# A minibinder against a bacterial response regulatory domain

The target was a response regulatory domain-containing protein from bacteria.

Target sequence: MAIRVLLADDHEILRDGLSALLGRDKDIHVVGAASNGLEACELAKSLNPDVIVMDVSMPILNGIEATQKIMSEMPDMKIIALTMHREKFYVNGIKASGAKGYLLKDCAFDQLRNAIHTIANGDEYFENSLAVKV

Starting binder sequence: SIEIVKKELKKIIKEFARFIRNSKDLDSKEEKKEELADFQKRALKYVRKNFPPEERPELRKFINEIFDEEFEKIDQ

Predicted structure:
Amino acid sequence: MAIRVLLADDHEILRDGLSALLGRDKDIHVVGAASNGLEACELAKSLNPDVIVMDVSMPILNGIEATQKIMSEMPDMKIIALTMHREKFYVNGIKASGAKGYLLKDCAFDQLRNAIHTIANGDEYFENSLAVKV
Amino acid sequence: SIEIVKKELKKIIKEFARFIRNSKDLDSKEEKKEELADFQKRALKYVRKNFPPEERPELRKFINEIFDEEFEKIDQ
Repeated sequence: MAIRVLLADDHEILRDGLSALLGRDKDIHVVGAASNGLEACELAKSLNPDVIVMDVSMPILNGIEATQKIMSEMPDMKIIALTMHREKFYVNGIKASGAKGYLLKDCAFDQLRNAIHTIANGDEYFENSLAVKV
Repeated sequence: SIEIVKKELKKIIKEFARFIRNSKDLDSKEEKKEELADFQKRALKYVRKNFPPEERPELRKFINEIFDEEFEKIDQ
């Protein structure tokens, strides 16, 4: 059975391109796309995806806030945060929101594809490139 | 303004092109070019969908110039 993915990013062109690239993997099916955090929450409920790829920097309701709201209502939901920020503060906020994974927005496509599979399988995906290293 | 739109499009296109260029799953220059060409078609469709006809030629020229640069990077 294909992994059902919801994309949440405020840039239509990026959502469209990512949907097409993810469609190369026959085990991934993008079932919806949200343009802001509030829409992401609404579509999470209506579509009940296996994995949400959540842009942190969305308007109206940002991706951290949307993650918190989704996790409060759907505690089993699996969310990958997609961020431009490497800072410990953002990474810790992402983890505290209940997200199961995080990726930098400039990652390679194979990293995103692998993260989706990892999280769908019940594992976490947090890069060791986090600024929290001692 | 159209200059703000251009700035955002350039950022998005360059980020997505890097996403393709750095991929190990796309293991040939030809596969990377095919995916970038597909994204270019989607970018042109976005312009057609979201902007009035009088703005489209300038935006198309701008994004095609960016894509030309990104195609060259794949060949390097």

Every structure described here, and every gain, loss or lack of change in binding, was computed rather than measured.

## Along the binder's first helix

The first trial, p.Arg21Ala, left predicted affinity about the same. Neither arginine nor alanine at this helix 1 position made steady contact with the target, so the long, charged side chain apparently had little to contribute. The starting design remained the template, the best design so far and the basis for the next trial.

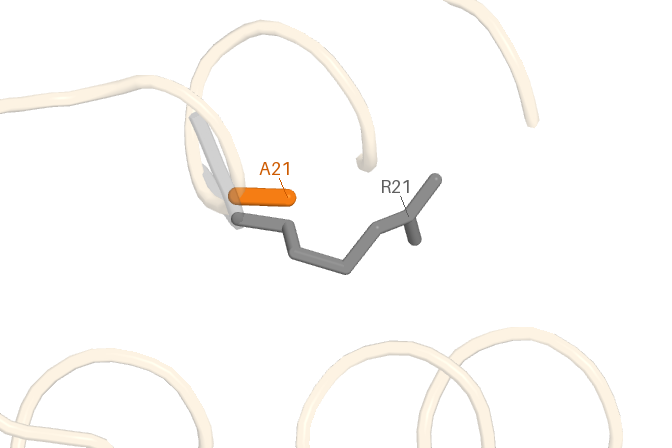
The binder's p.Arg21Ala, with no target residue near enough to draw; close-ups show the old side chain in gray, the new in orange and target residues in blue. Dashes in these pictures mark polar contacts in a single prediction; a bond that most other predictions lack is treated as absent in the text.

With p.Ile12Gln/p.Glu15Ile, predicted affinity rose. The binder's Ile12 had packed against the target's His11 and Ile13. Gln12 kept that packing, reached Leu14, and hydrogen-bonded to the backbone of Ile13 and Leu14, which a hydrocarbon side chain cannot do. One turn along, Glu15 had only grazed the target's Met84, whereas Ile15 lay against its Leu14 and Lys105. Elsewhere, the binder's Arg42 lost its salt bridge to the target's Asp16. Both new side chains plausibly suited their surroundings, but neither was tested alone, so the credit belonged to the pair. This design became the template.

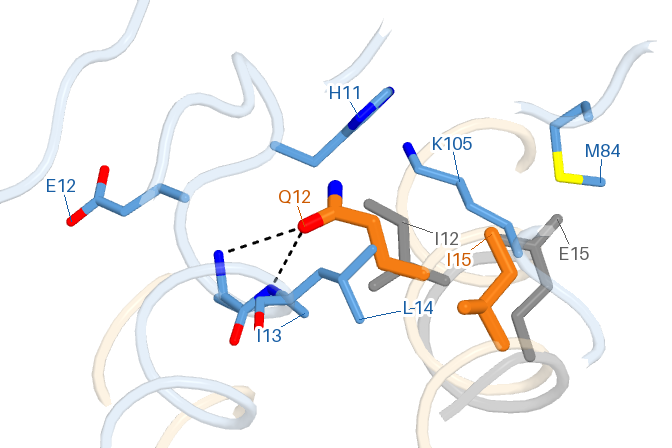
The binder's p.Ile12Gln/p.Glu15Ile beside target residues His11, Glu12, Ile13, Leu14, Met84 and Lys105.

Computed binding went down with p.Phe16Leu. The binder's Phe16 had spanned Leu14, Gly17 and Leu21 on a target helix; leucine kept Leu14 and Gly17 but touched Leu18 in place of Leu21. Glycine leaves a hollow in a helix surface, and a broad ring probably covered it better than the smaller, branched side chain. The Arg42 salt bridge returned without making up the difference, and Phe16 was retained.

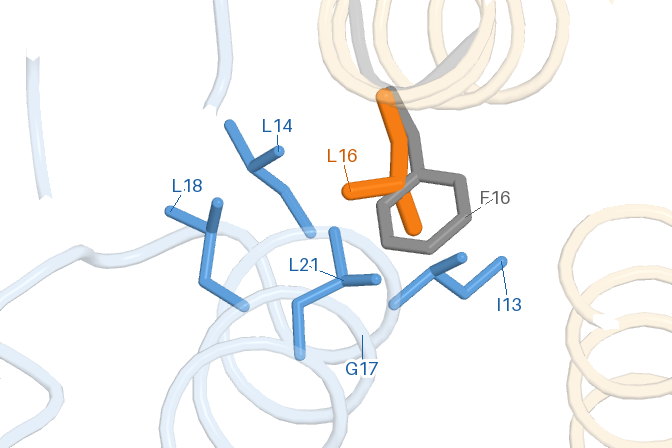
The binder's p.Phe16Leu with target residues Ile13, Leu14, Gly17, Leu18 and Leu21.

The substitution p.Phe19Tyr made little difference to predicted affinity. Like phenylalanine, tyrosine packed against the target's Leu18, Cys107, Ala108, Phe109 and Leu112, and its main chain hydrogen-bonded to that of Phe109. Contact with Lys105 lapsed, and the added hydroxyl found no hydrogen-bond partner on the target. The template was unchanged.

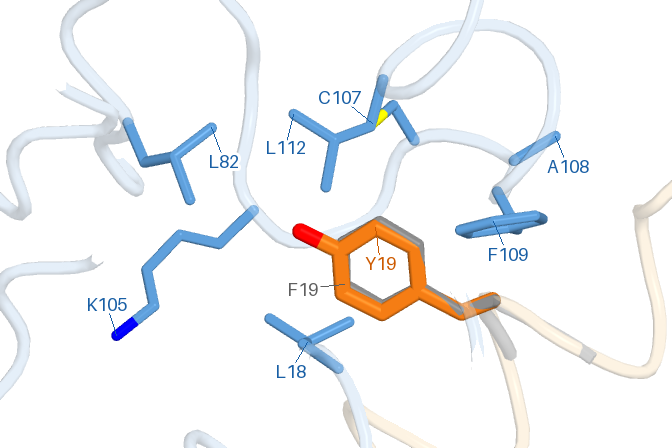
The binder's p.Phe19Tyr among target residues Leu18, Leu82, Lys105, Cys107, Ala108, Phe109 and Leu112.

For p.Glu8Lys/p.Ile15Met, computed binding held level. The binder's Glu8 had hydrogen-bonded to the target's His11, while Lys8 found no lasting partner. Met15 preserved the packing on the target's Leu14 and Lys105 and extended to Met84. A loss and a gain may have cancelled, or both may have been minor. Neither substitution was kept.

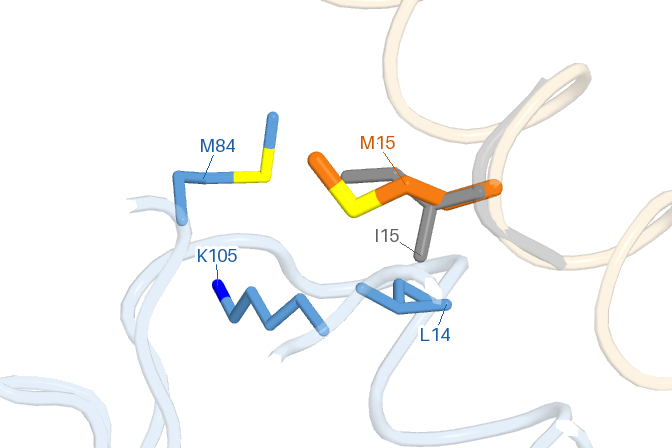
The p.Ile15Met substitution of this pair, with target residues Leu14, Met84 and Lys105.

Predicted affinity was also essentially unchanged by p.Ile15Thr. Threonine, branched like isoleucine but smaller and more polar, still touched the target's Leu14 and no longer reached Lys105. Together with the methionine result, this suggested that position 15 tolerated a range of uncharged side chains. Ile15 stayed in the template.

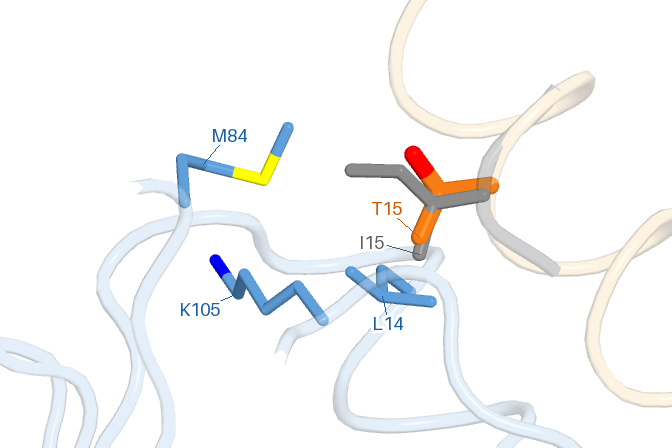
The binder's p.Ile15Thr near target residues Leu14, Met84 and Lys105.

## The second helix opposite the target's Ile13

The substitution p.Ala43Lys was expected to hurt binding severely. The binder's Ala43, on helix 2, had only brushed the target's Ile13. With lysine, the complex could not be modelled with confidence, so no new contacts could be read. A long, charged side chain may have been hard to fit so close to a hydrophobic residue. Alanine was retained.

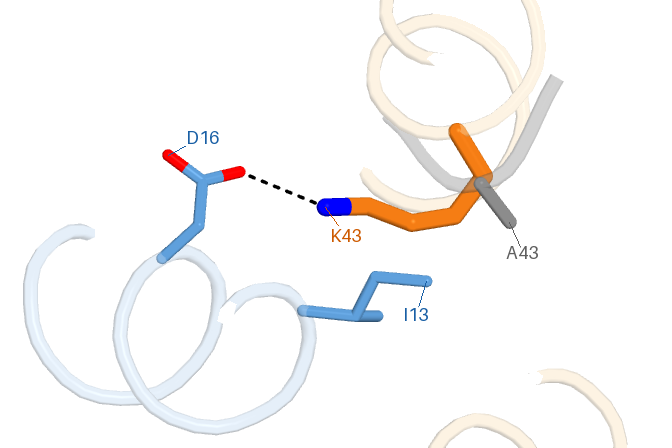
The binder's p.Ala43Lys with target residues Ile13 and Asp16.

## Around the target's Asp106 loop and His11

Computed binding scarcely moved with p.Arg18Lys. On helix 1, either side chain lay against the target's Asp106 and formed a salt bridge with it. The exposed carboxylate seemed to accept both kinds of positive group, and the template kept arginine.

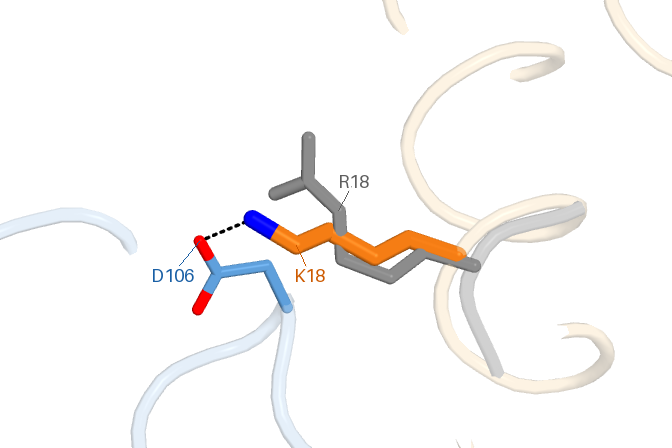
The binder's p.Arg18Lys facing the target's Asp106.

Predicted affinity rose with p.Phe19Met. Methionine retained the packing on the target's Leu18, Cys107, Phe109 and Leu112, along with the main-chain hydrogen bond to Phe109. It gave up Lys105 and Ala108 and met Asp106 instead, while the binder's Lys24 settled against the target's Asp110. Since tyrosine had performed like phenylalanine, a flexible, unbranched side chain may have fitted this largely hydrophobic site better than either rigid ring. Met19 was carried into the template.

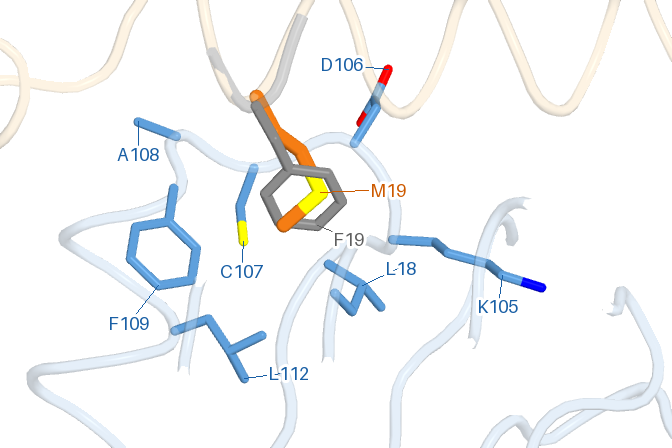
The binder's p.Phe19Met among target residues Leu18, Lys105, Asp106, Cys107, Ala108, Phe109 and Leu112.

With p.Gln12Tyr/p.Ser23His, predicted affinity fell sharply. Tyr12 still packed on the target's His11 and Leu14 and hydrogen-bonded to His11, but glutamine's bonds to the backbone of Ile13 and Leu14 were gone. In the binder's loop, Ser23 had made only glancing contact with the target's Ala108, Phe109 and Asp110; His23 pressed against the latter two. The binder's Ile15, Ile20 and Asp25 also lost packing. The bulkier residues may have unsettled the fit, although the damage could not be assigned to either alone. Both were discarded.

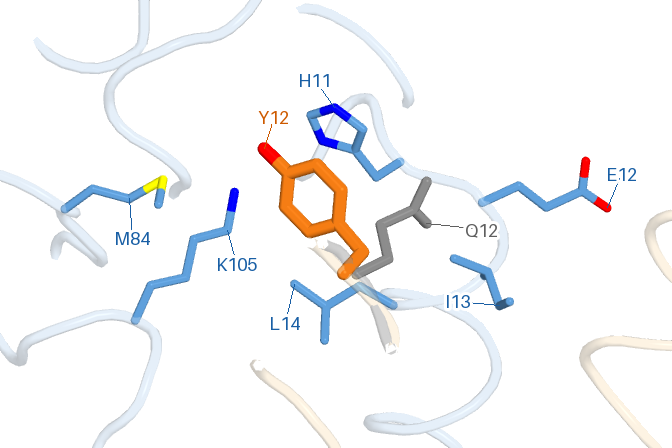
The p.Gln12Tyr substitution of this pair, with target residues His11, Glu12, Ile13, Leu14, Met84 and Lys105.

The pair p.Arg18Met/p.Ile20Leu had no clear effect on computed binding. Met18 still rested on the target's Asp106 but could not form a salt bridge, and Leu20 touched the target's Leu21 as Ile20 had. The salt bridge therefore appeared dispensable, unless leucine or a new hydrogen bond from the binder's Ser23 to the target's Asp110 had compensated. The template stood.

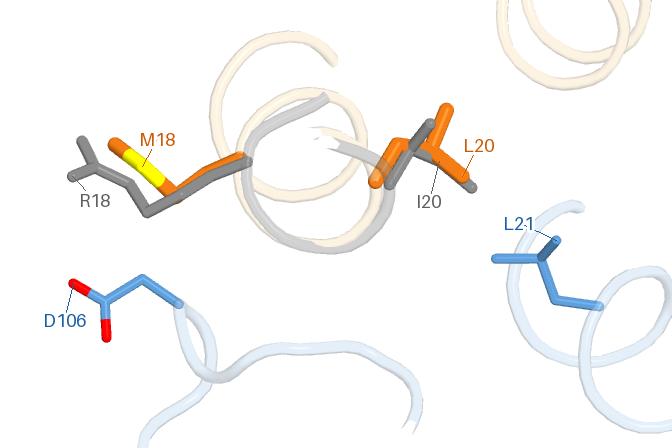
The binder's p.Arg18Met/p.Ile20Leu with target residues Leu21 and Asp106.

## The second helix and the loop leading into it

Computed binding went up with p.Arg42Ile. In the template, the binder's Arg42 lay against the target's Asp16 without the salt bridge seen in the starting design. Isoleucine kept that contact and added the target's Ile13, suggesting that compact hydrophobic packing served better here than an unpaired charge. The binder's Phe16 also gained the target's Leu18. The gain came despite the loss of hydrogen bonds from the binder's Glu8 and Gln12, and of Ile15's contact with the target's Leu14. Ile42 joined the template.

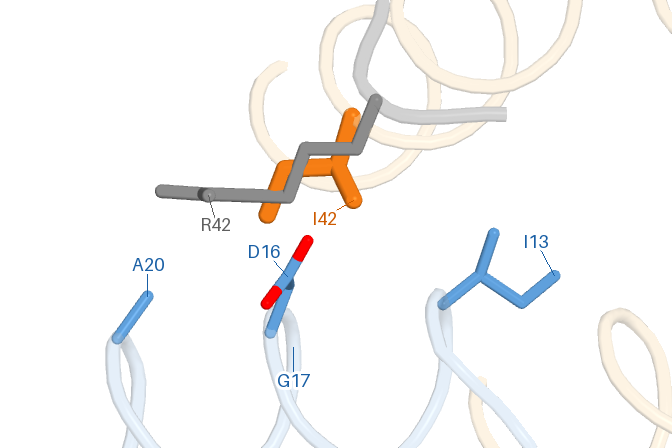
The binder's p.Arg42Ile with target residues Ile13, Asp16, Gly17 and Ala20.

Predicted affinity stayed about level with p.Leu26Phe/p.Phe67Ile. In the binder's loop, Phe26 packed against the target's Arg24, which leucine had scarcely reached. Position 67, on helix 3, had no steady target contact with either residue. The extra packing brought no evident net benefit, and the pair was not adopted.

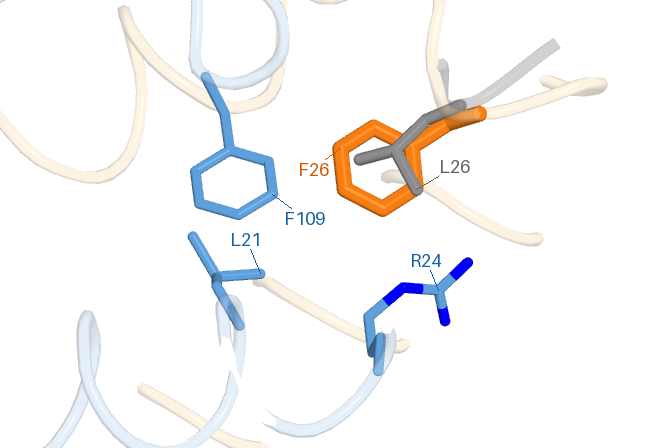
The p.Leu26Phe substitution of this pair, near target residues Leu21, Arg24 and Phe109.

The charge reversal p.Asp25Arg was expected to hurt binding. The binder's Asp25 had packed on the target's Asp110 and formed a salt bridge with its Arg113. Arg25 lost both interactions and lay against Arg113, bringing like charges together. Repulsion in place of attraction was the likely cause, and Asp25 was kept.

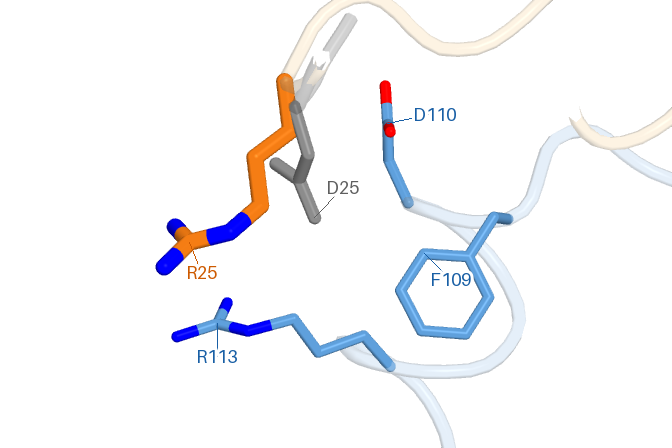
The binder's p.Asp25Arg with target residues Phe109, Asp110 and Arg113.

## The amino-terminal part of the first helix

The substitution p.Ile4Met left computed binding much as it was. Neither residue engaged the target steadily. A hydrogen bond appeared elsewhere, between the binder's Asn50 and the target's Glu12, without apparent benefit, and the template was unchanged.

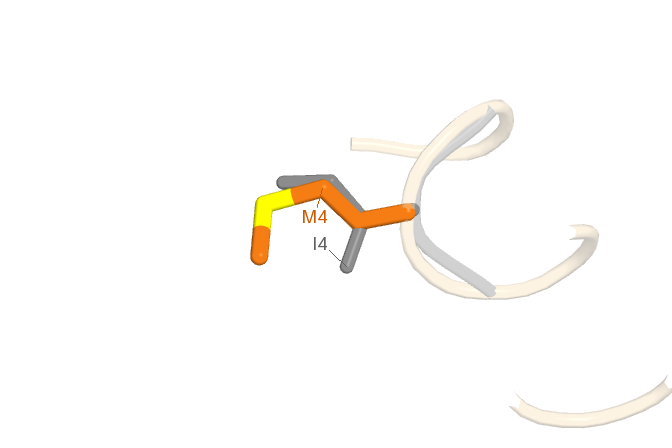
The binder's p.Ile4Met, with no target residue close enough to be drawn.

With p.Lys11Met, predicted affinity neither rose nor fell appreciably. Methionine packed against the target's His11, whereas lysine had made no steady contact. Hydrogen bonds from the binder's Glu8 and Gln12 reappeared, but they had also done so in the two trials involving the loop positions 25 and 26, and so were probably not specific to this substitution. Lys11 was retained.

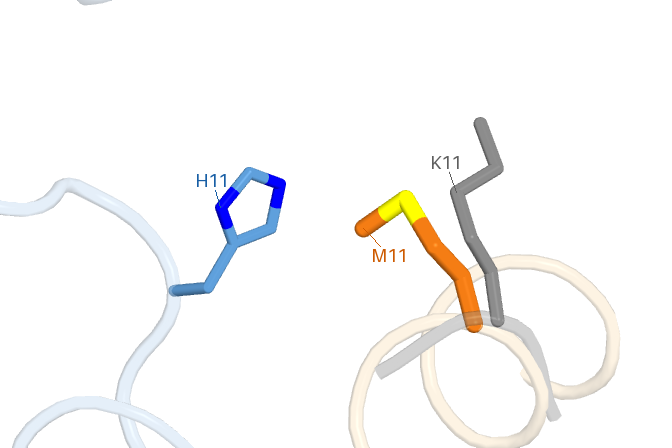
The binder's p.Lys11Met beside the target's His11.

## The interface as a whole

The best design carried p.Ile12Gln/p.Glu15Ile/p.Phe19Met/p.Arg42Ile. Its interface was modelled with confidence, and its predicted affinity was far above that of the starting design.

Final binder sequence: SIEIVKKELKKQIKIFARMIRNSKDLDSKEEKKEELADFQKIALKYVRKNFPPEERPELRKFINEIFDEEFEKIDQ

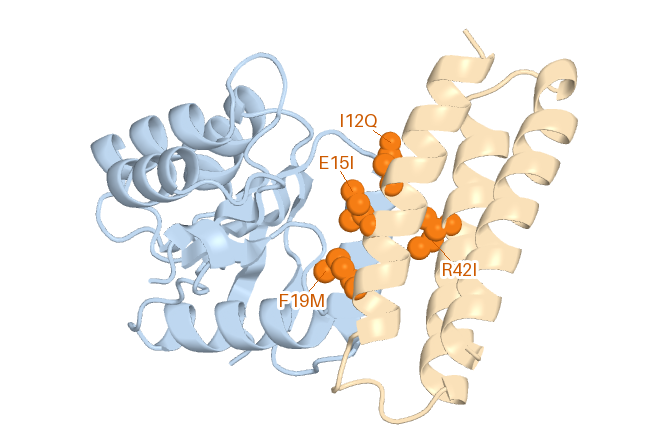
The whole final complex, with the target in pale blue, the binder in pale orange and the side chains that differ from the start as orange spheres.

The predictions favored a hydrophobic center covering the target's Ile13, Leu14, Gly17, Leu18 and Leu21 and extending to Phe109. On the binder, this meant an aromatic ring rather than leucine at position 16, flexible methionine rather than a ring at 19, and isoleucine rather than arginine at 42, alongside the untested Phe39. Glutamine at 12 was favored together with isoleucine at 15, although glutamine's hydrogen bonds came and went between models and position 15 accepted other uncharged residues.

Around that center, the predictions favored keeping the binder's Asp25 opposite the target's Arg113. The binder's Glu31 and Glu35 paired with the target's Arg24, and its Lys49 with the target's Glu12, but these were never varied. The charge at binder position 18 seemed less important, and substitutions away from the interface or adding peripheral contact brought no predicted gain. The changes to avoid were arginine at 25, lysine in place of the small Ala43, and the bulky combination of tyrosine at 12 with histidine at 23.